# Mutations in a nanobody against a putative tellurium resistance protein from Gordonia

The starting design was a nanobody that sat against its target, a putative tellurium resistance protein from Gordonia, using all three CDR loops and part of its framework. Every structure and effect described here is a model's prediction, and none was tested experimentally.

Target sequence: MAARTGLQRVSIGVGWDITPSVANLDLDLAAFALPSTGVVRSDKDFVFFNNLSACDGAIKLTSDAAVFRGWREEMTVDTGALPPDIERVRIAVSSYGGEGPFRQFPAGFVELWDSGAGQLARCDLGIFAEERALVYADLRRDRDRWVIDARGEPHDDLASVARSMGVKV

Starting nanobody: EVQLQASGGGLVQAGGSLRLSCAASRSDFSKRAVGWYRQAPGKQRELVASISSAGSALYPDSVKGRFAISRDNAENTVYLQMNSLKPEDTAVYYCNTRSLDTDGFWGQGTQVTVSS

Here is the predicted structure of the unmutated complex.
């Protein structure tokens, strides 16, 4: 049955419980459009707070996040609009502010929804309490469909994630 | 190191407007995203506007439609226009460049007080 087959329009969100005593500033979402080489074709394929879209809008970072899901920031990926030479979209989350690791975000999370399948993944960032950045998941081209690969690969910061994919930072 | 100077705060009545300025002395300012942040007493510092080096802006829902961030790369300055101000907007406002690795320095902010 083909109905369980492929990701269509993917939304990734981050959030945490807002309390008056939380000192951390923000969680940042990032995405990398990757060809088979595993490095970005150019720095323009790295979507983050200083480059809000890639692939002609197929990948977008927005603060029009789904507040009813508790999201503070949202990344959207339209898999059908991705160029043919892009084989993966790698999703990362990092603790902005440099003040501390994920444990400083009460009930902090990153989650992934697909327009057709609903919620497909959720990561409680408390699992990575001492980490500051995480490669969360890949969206991967599998023949004529897109699938999700769970990752969970920690990094020191978003710069380290970006360098691992050929971004000069 | 980057030094960012926030200014333009003051006392304003609810419903009023203020324009904050953030000036930088670094030559690479035009290549960096800049954020405006605020911190009220007893609360965490929060981002209220971000602008990319290309001029694309992000806002959280709490200020969307009321605040507007802009930049003048020739003058190394970023502005925050705050309209329809509410008492809950009362805070010290800071600007900082957004960095992939280590935060910049949090200098002195500018106080915004919105009276009811």
């Amino acid at each position: 049955m083909a109905a369980r087959t492929g990701l269509q329009r993917v939304s990734i969100g981050v959030g945490w419980d807002i309390t008056p005593s939380v000192a951390n500033l923000d969680l940042d979402l990032a995405a990398f459009a990757l060809p088979s080489t595993g490095v970005v074709r150019s720095d323009k394929d790295f979507v983050f707070f200083n480059n809000l879209s890639a692939c002609d809008g197929a990948i977008k970072l927005t603060s029009d996040a789904a507040v009813f899901r508790g999201w503070r920031e949202e990344m959207t990926v339209d898999t059908g609009a991705l160029p043919p030479d892009i084989e993966r979209v790698r999703i990362a989350v990092s603790s902005y502010g440099g003040e501390g690791p994920f444990r400083q975000f009460p009930a902090g999370f990153v989650e992934l929804w697909d327009s057709g399948a609903g919620q497909l993944a959720r990561c409680d960032l408390g699992i990575f309490a001492e980490e500051r950045a995480l490669v969360y998941a890949d969206l991967r081209r599998d023949r004529d469909r897109w699938v999700i690969d769970a990752r969970g690969e920690p990094h020191d910061d978003l710069a380290s994630v970006a360098r691992s994919m050929g971004v000069k930072v | 190191e980057v030094q960012l100077q926030a200014s333009g705060g003051g006392l304003v009545q609810a419903g009023g407007s203020l324009r904050l300025s953030c000036a930088a002395s670094r030559s690479d300012f035009s290549k960096r995203a800049v954020g405006w942040y605020r911190q009220a007493p007893g609360k965490q510092r929060e981002l209220v506007a971000s602008i990319s080096s290309a001029g694309s802006a992000l806002y959280p829902d709490s200020v969307k439609g009321r605040f507007a961030i802009s930049r003048d790369n020739a003058e190394n300055t970023v502005y925050l226009q705050m309209n329809s101000l509410k008492p809950e907007d009362t805070a010290v406002y800071y600007c900082n460049t957004r960095s992939l690795d280590t935060d910049g320095f949090w200098g002195q902010g500018t106080q915004v007080t919105v009276s009811s």

Numbering runs sequentially along each chain and follows no antibody scheme. In CDR3, Leu100 lay among the target's hydrophobic Phe46, Phe48, Phe49, Leu158, Ala159 and Val169, while Arg98 formed salt bridges with target Asp26 and Asp28. From CDR1 and CDR2, Lys31, Ala33, Ser52 and Ser53 gathered around target Asn50. Farther along CDR2, Leu58 rested on target Leu52, Thr62 and Ser63, and Tyr59 made a backbone hydrogen bond to that serine. In the framework, Arg45 and Trp106 leaned on target Leu25, and Lys64 paired with target Asp64.

Each mutant was made from the incumbent, the best design up to that point, and compared with it.

## Leucine 58 to methionine, tyrosine 59 to phenylalanine, leucine 100 to aspartate

This mutant was predicted to bind worse, and the starting design remained the incumbent. It could not be placed reliably on the target, so its contacts were unknown. Burying a carboxylate in the hydrophobic pocket that had held Leu100 would probably be costly, although the two CDR2 mutations may have contributed.

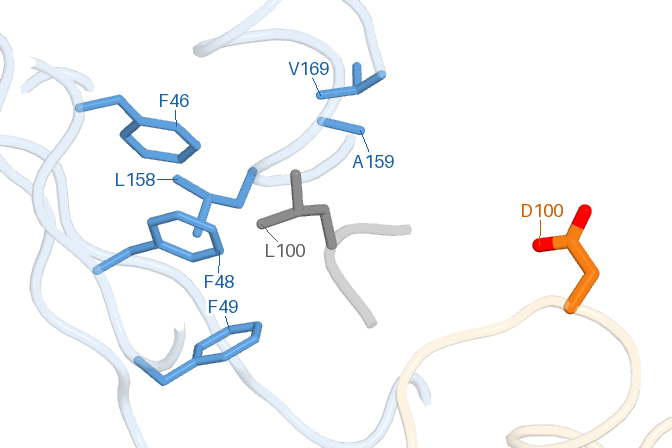
Leucine 100 to aspartate, overlaid on the earlier pose, with the old side chain gray, the new one orange and target Phe46, Phe48, Phe49, Leu158, Ala159 and Val169 blue. The close-ups each come from a single predicted structure, whose polar contacts are dashed; a bond that most other predictions lack is treated as absent in the text.

## Serine 52 to threonine, tyrosine 59 to arginine

Together these CDR2 mutations were predicted to stabilize the complex greatly, and both were carried forward. Thr52 kept serine's contact with target Asn50 and also reached target Leu52, plausibly through its added methyl group. Arg59 preserved the backbone hydrogen bond to target Ser63, and its charge may have suited the nearby Asp64.

The framework's contacts shifted too: Gln44 met target Arg72, Arg45 met target Ala23, and Asp61 gained a backbone hydrogen bond to target Asp64. The binder gave up the Lys64 salt bridge, Ala33's hydrogen bond to target Asn50 and Leu100's contact with target Phe49. Neither mutation could be credited alone.

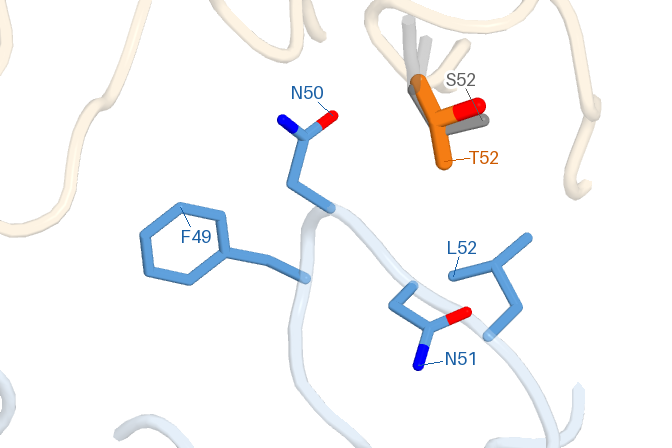
Serine 52 to threonine beside target Phe49, Asn50, Asn51 and Leu52.

## Arginine 59 to lysine, glycine 104 to alanine

The pair was predicted to destabilize the complex and was dropped. Lys59 retained the backbone bond to target Ser63, and Ala104 in CDR3 pressed against target Tyr96, which glycine had only grazed. The three contacts lost in the previous step returned, but framework Gln44 parted from target Ile18 and Arg72. That exchange may have been unfavorable, though the contacts offered no clear explanation.

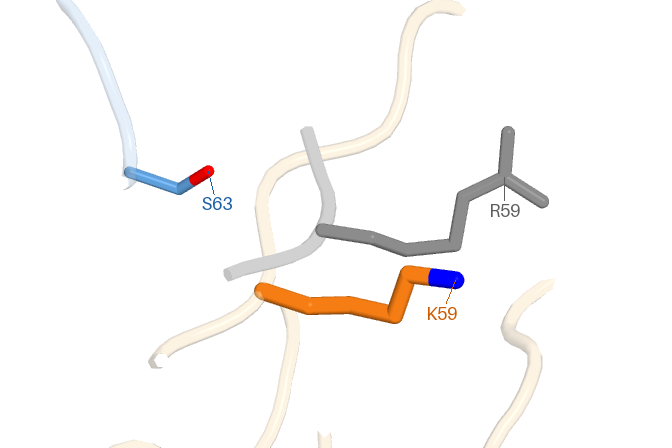
Arginine 59 to lysine beside target Ser63.

## Serine 99 to proline, leucine 100 to lysine

With these neighboring CDR3 mutations, the nanobody was predicted to bind far worse, and the incumbent stood. No dependable pose emerged. Ser99 had only brushed target Phe49, but proline could have distorted the loop, while lysine brought a charge to the position that had filled the hydrophobic pocket.

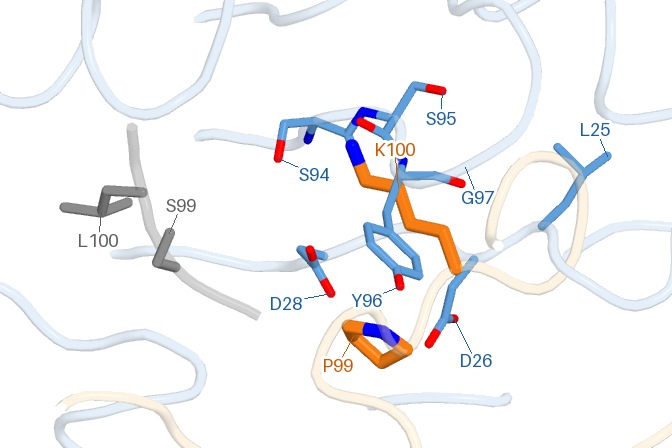
Leucine 100 to lysine and serine 99 to proline, overlaid on the earlier pose, with target Leu25, Asp26, Asp28 and Tyr96.

## Alanine 33 to leucine, serine 56 to glycine, leucine 100 to isoleucine

A large destabilization was predicted, and the mutant, whose placement was uncertain, was discarded. Ala33 in CDR1 had fitted against target Phe49 and Asn50, where leucine may have been too bulky. Ser56 had hardly touched target Leu52. Isoleucine kept position 100 hydrophobic, but it branches closer to the backbone and might have fitted the pocket differently.

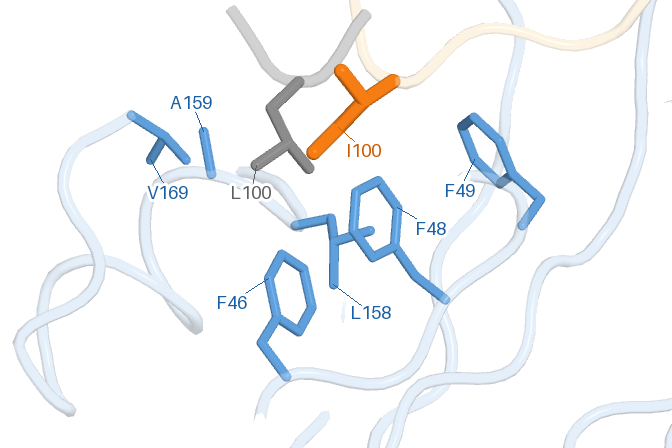
Leucine 100 to isoleucine with target Phe46, Phe48, Phe49, Leu158, Ala159 and Val169.

## Lysine 31 to histidine, alanine 33 to leucine, leucine 100 to asparagine

This combination was predicted to bind much worse and was not kept. The model settled on no convincing arrangement. Lys31 had made only marginal contact with target Asn50, so the likelier causes were crowding at position 33 and a polar amide replacing Leu100 among nonpolar neighbors.

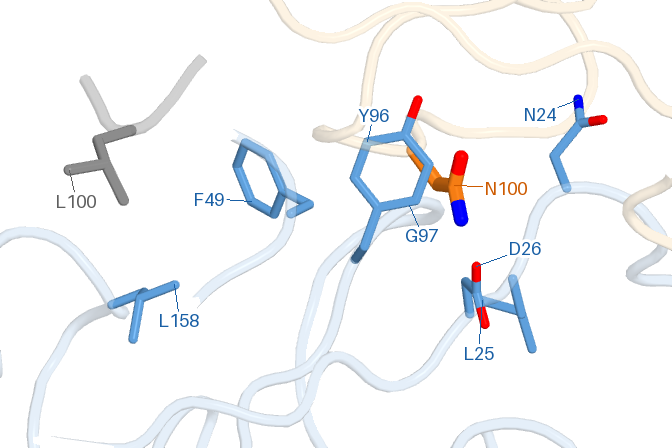
Leucine 100 to asparagine, overlaid on the earlier pose, with target residues including Phe49, Tyr96 and Leu158.

## Alanine 33 to methionine, leucine 100 to valine

These substitutions were predicted to destabilize the complex severely, leaving the incumbent in place. Without a trustworthy pose, the cause could only be inferred: methionine may have overfilled the space beside target Phe49 and Asn50, and valine may have been too short for leucine's pocket. Keeping both positions hydrophobic was not sufficient.

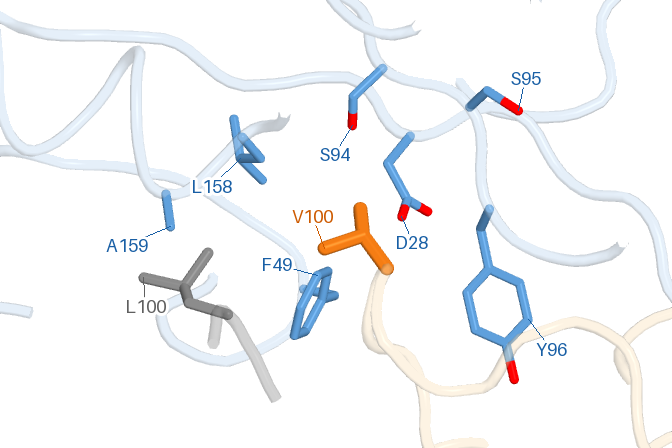
Leucine 100 to valine, overlaid on the earlier pose, with target Phe49, Tyr96, Leu158 and Ala159.

## Arginine 59 to alanine, asparagine 96 to serine

Far worse binding was predicted, and neither mutation was retained. The mutant had no well-defined position on the target. Arg59 had bonded to target Ser63 through the backbone, as alanine also could, and Asn96 in CDR3 had scarcely reached target Tyr96. The old contacts did not explain so large a loss.

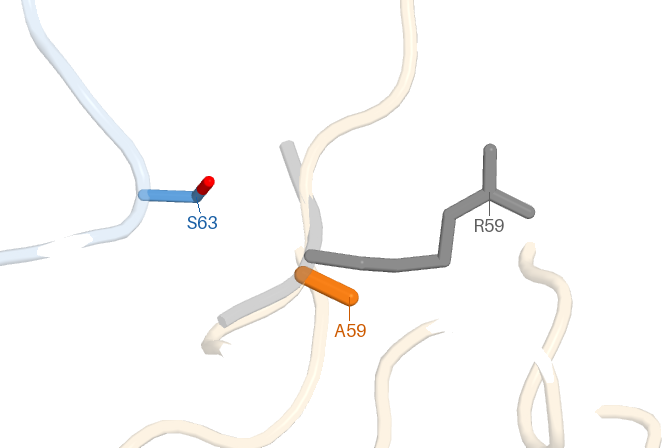
Arginine 59 to alanine, overlaid on the earlier pose, beside target Ser63.

## Alanine 57 to threonine, threonine 102 to glycine

This mutant was predicted to bind better and became the incumbent. Thr57 in CDR2 only grazed target Leu52, as alanine had. In CDR3, Thr102 had lacked a steady partner, whereas Gly102 formed a main-chain hydrogen bond with the backbone of target Gly97. Nearby, Arg98 packed against target Asp28, and Leu100 recovered its contact with target Phe49 and its backbone bond with target Leu158. Glycine's conformational freedom may have let the loop settle closer, though its effect was not separated from that of Thr57.

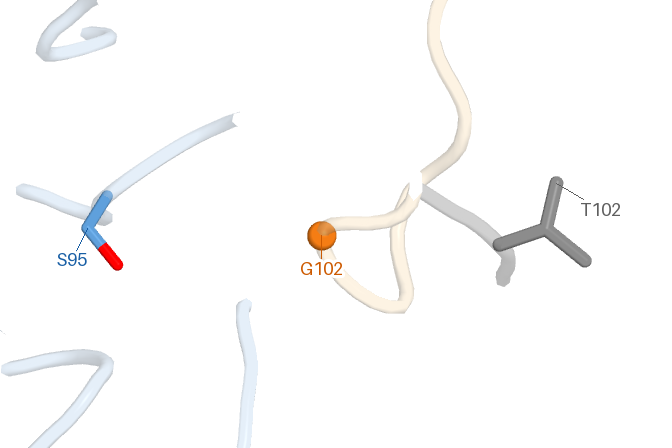
Threonine 102 to glycine near target Ser95, with the earlier binder overlaid on the new pose.

## Threonine 52 to asparagine, serine 56 to aspartate

The two CDR2 mutations were predicted to destabilize the complex strongly and were set aside. Asn52 still met target Asn50 but no longer reached Leu52, and the binder's Leu100 slipped off target Phe49. Asp56, like serine, only skimmed target Leu52. Removing a methyl group and adding a charge probably made this loop a poorer neighbor for that leucine.

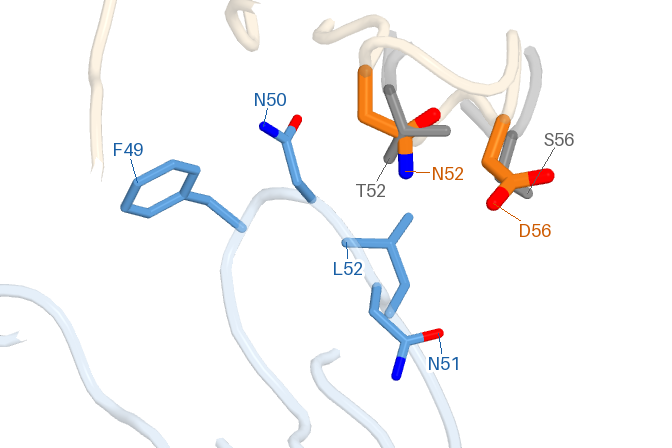
Threonine 52 to asparagine and serine 56 to aspartate with target Phe49, Asn50, Asn51 and Leu52.

## Arginine 98 to lysine, serine 99 to phenylalanine

Predicted binding was essentially unchanged, so the incumbent stayed. Lys98 maintained the salt bridges to target Asp26 and Asp28 and still lay against Phe49 and Tyr96, suggesting that either long, positive side chain could serve. Despite its size, Phe99 made only glancing contact with those two target rings, as serine had. Leu100 lost its contact with target Phe49.

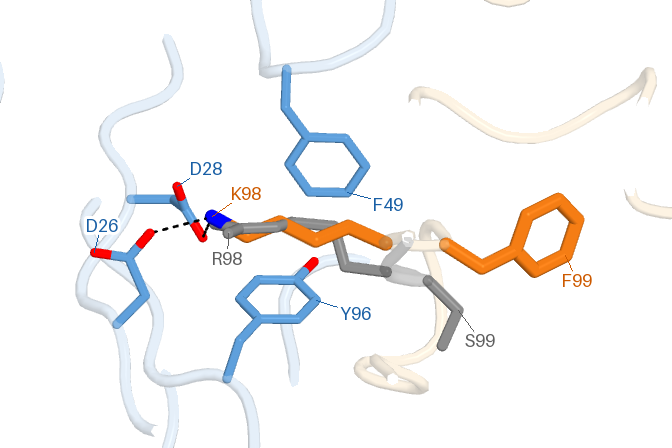
Arginine 98 to lysine and serine 99 to phenylalanine with target Asp26, Asp28, Phe49 and Tyr96.

## Asparagine 96 to serine, arginine 98 to histidine, phenylalanine 105 to leucine

This CDR3 mutant was predicted to bind far worse and was dropped. It gave no reliable pose. Histidine is shorter than arginine and mostly uncharged at neutral pH, so it probably could not satisfy target Asp26 and Asp28. Asn96 and Phe105 had made no lasting target contacts, but may have supported the loop's shape.

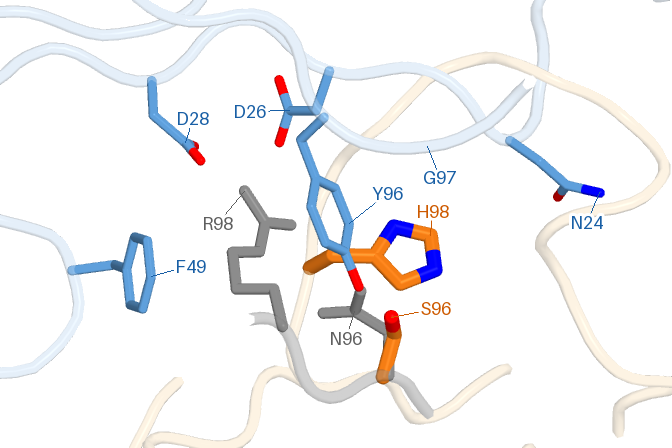
Arginine 98 to histidine and asparagine 96 to serine, overlaid on the earlier pose, with target Asp26, Asp28, Phe49 and Tyr96.

## Arginine 59 to tyrosine, glycine 102 to phenylalanine

Introducing these aromatic residues was predicted to destabilize the complex greatly, and neither was kept. Phe102 lost the backbone bond with target Gly97 and only brushed Tyr96, consistent with a preference for glycine there. Tyr59 lost the bond to target Ser63, although tyrosine had made it in the starting design. The Lys64 salt bridge returned, but the framework's hydrogen bonds from Arg45 to target Ala23 and from Asp61 to target Asp64 disappeared.

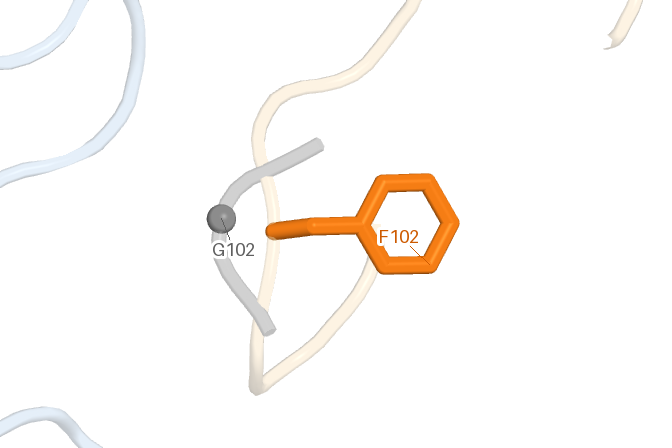
Glycine 102 to phenylalanine, with the earlier binder overlaid on the new pose and no target residue near enough to draw.

## Arginine 98 to lysine, serine 99 to phenylalanine, glycine 104 to leucine

The trio was predicted to stabilize the complex, and all three mutations passed into the new incumbent. Where Gly104 had scarcely met target Tyr96, leucine lay across target Leu25, Tyr96 and Gly97. Lys98 kept both salt bridges and Phe99 stayed peripheral, while Arg45 lost its hydrogen bond to target Ala23. Because the first two mutations had been neutral as a pair, the gain in this background could be assigned to Leu104, probably through its covering of a largely nonpolar patch.

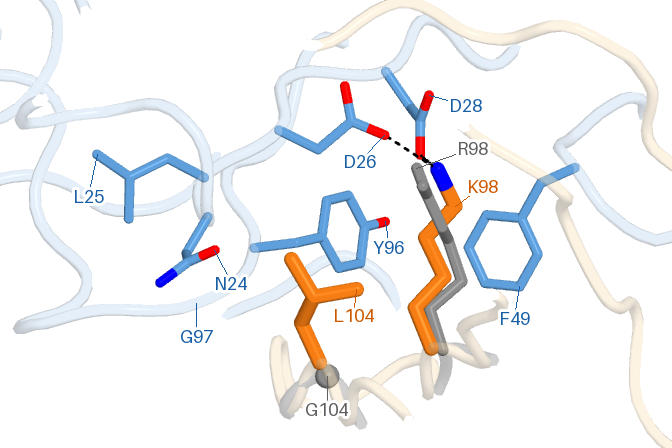
Arginine 98 to lysine and glycine 104 to leucine with target Leu25, Asp26, Asp28, Tyr96 and Gly97.

## Phenylalanine 99 to tyrosine, leucine 104 to tryptophan

With both side chains enlarged, the mutant was predicted to bind much worse, and the incumbent held. Tyr99 remained marginal to the interface. Trp104 kept contact with target Tyr96 and Gly97 but lost Leu25. The hydrogen bonds from Gly102 to target Gly97 and from Trp106 to the backbone of target Asn24 also broke, suggesting that the bulky indole displaced its neighbors.

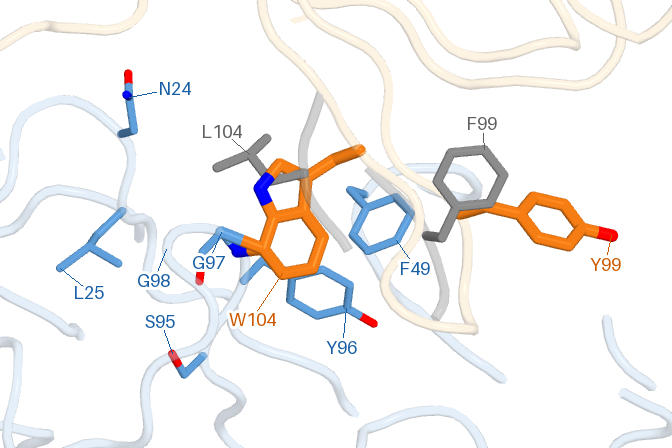
Leucine 104 to tryptophan and phenylalanine 99 to tyrosine with target Asn24, Leu25, Phe49, Tyr96 and Gly97.

## Arginine 59 to glutamate, lysine 98 to arginine, phenylalanine 99 to aspartate

These mutations were predicted to destabilize the complex severely and were rejected. No credible pose was found. Arginine had already served at position 98, so suspicion fell on the new acids. Glu59 replaced a residue lying close to target Asp64, and Asp99 adjoined the residue that engaged target Asp26 and Asp28, making repulsion plausible at either site.

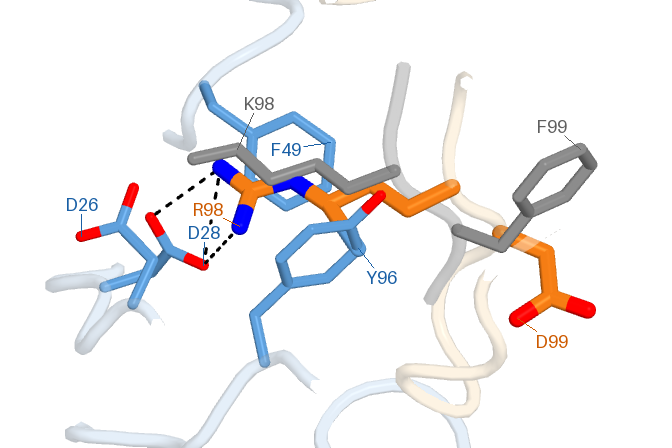
Lysine 98 to arginine and phenylalanine 99 to aspartate with target Asp26, Asp28, Phe49 and Tyr96.

## Leucine 100 to arginine, aspartate 101 to histidine

The prediction was for far worse binding, and the incumbent was retained. The mutant's orientation on the target was unresolved. Asp101 had only skirted target Asp157, whereas Leu100 had filled the pocket and bonded to the backbone of target Leu158 and Ala159. A long, charged arginine there was the more likely liability.

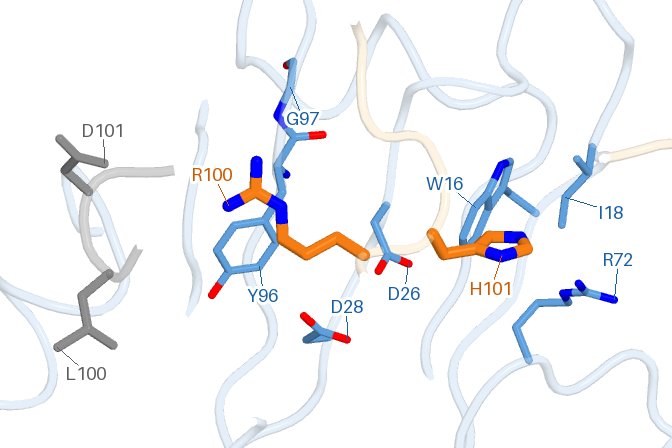
Leucine 100 to arginine and aspartate 101 to histidine, overlaid on the earlier pose, with target residues including Asp26, Asp28, Arg72 and Tyr96.

## The resulting design and what the target favored

The best design carried Thr52, Thr57, Arg59, Lys98, Phe99, Gly102 and Leu104. It was predicted to bind far better than the starting nanobody, with a confidently modelled interface, although its Asp61 remained close to the like-charged target Asp64.

Final nanobody: EVQLQASGGGLVQAGGSLRLSCAASRSDFSKRAVGWYRQAPGKQRELVASITSAGSTLRPDSVKGRFAISRDNAENTVYLQMNSLKPEDTAVYYCNTKFLDGDLFWGQGTQVTVSS

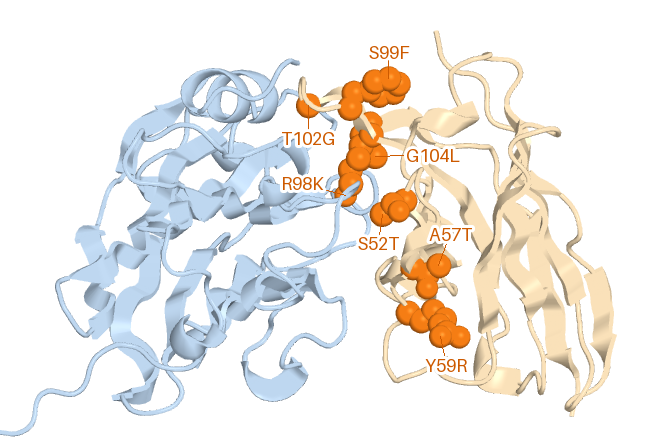
The whole final complex, with the target pale blue, the binder pale orange and the side chains that differ from the start as orange spheres.

The predictions favored a CDR3 that placed leucine at position 100 in the pocket of target Phe46, Phe48, Phe49, Leu158, Ala159 and Val169. Every mutant that replaced it fared worse, though none changed it alone. They also favored lysine or arginine at 98 against target Asp26 and Asp28, glycine at 102 beside the backbone of target Gly97, and a medium-sized aliphatic side chain, leucine, at 104 over target Leu25 and Tyr96. Position 99 accepted serine or phenylalanine.

In the other loops, the preferred designs kept a small Ala33 against target Phe49 and Asn50, with Thr52 spanning target Asn50 and Leu52, Leu58 resting alongside, and arginine at 59. On the evidence of combined mutations, the predictions argued against charged or polar residues at 100, added bulk at 33, histidine at 98, aromatic rings at 102 or 104, and new acids at 56, 59 or 99.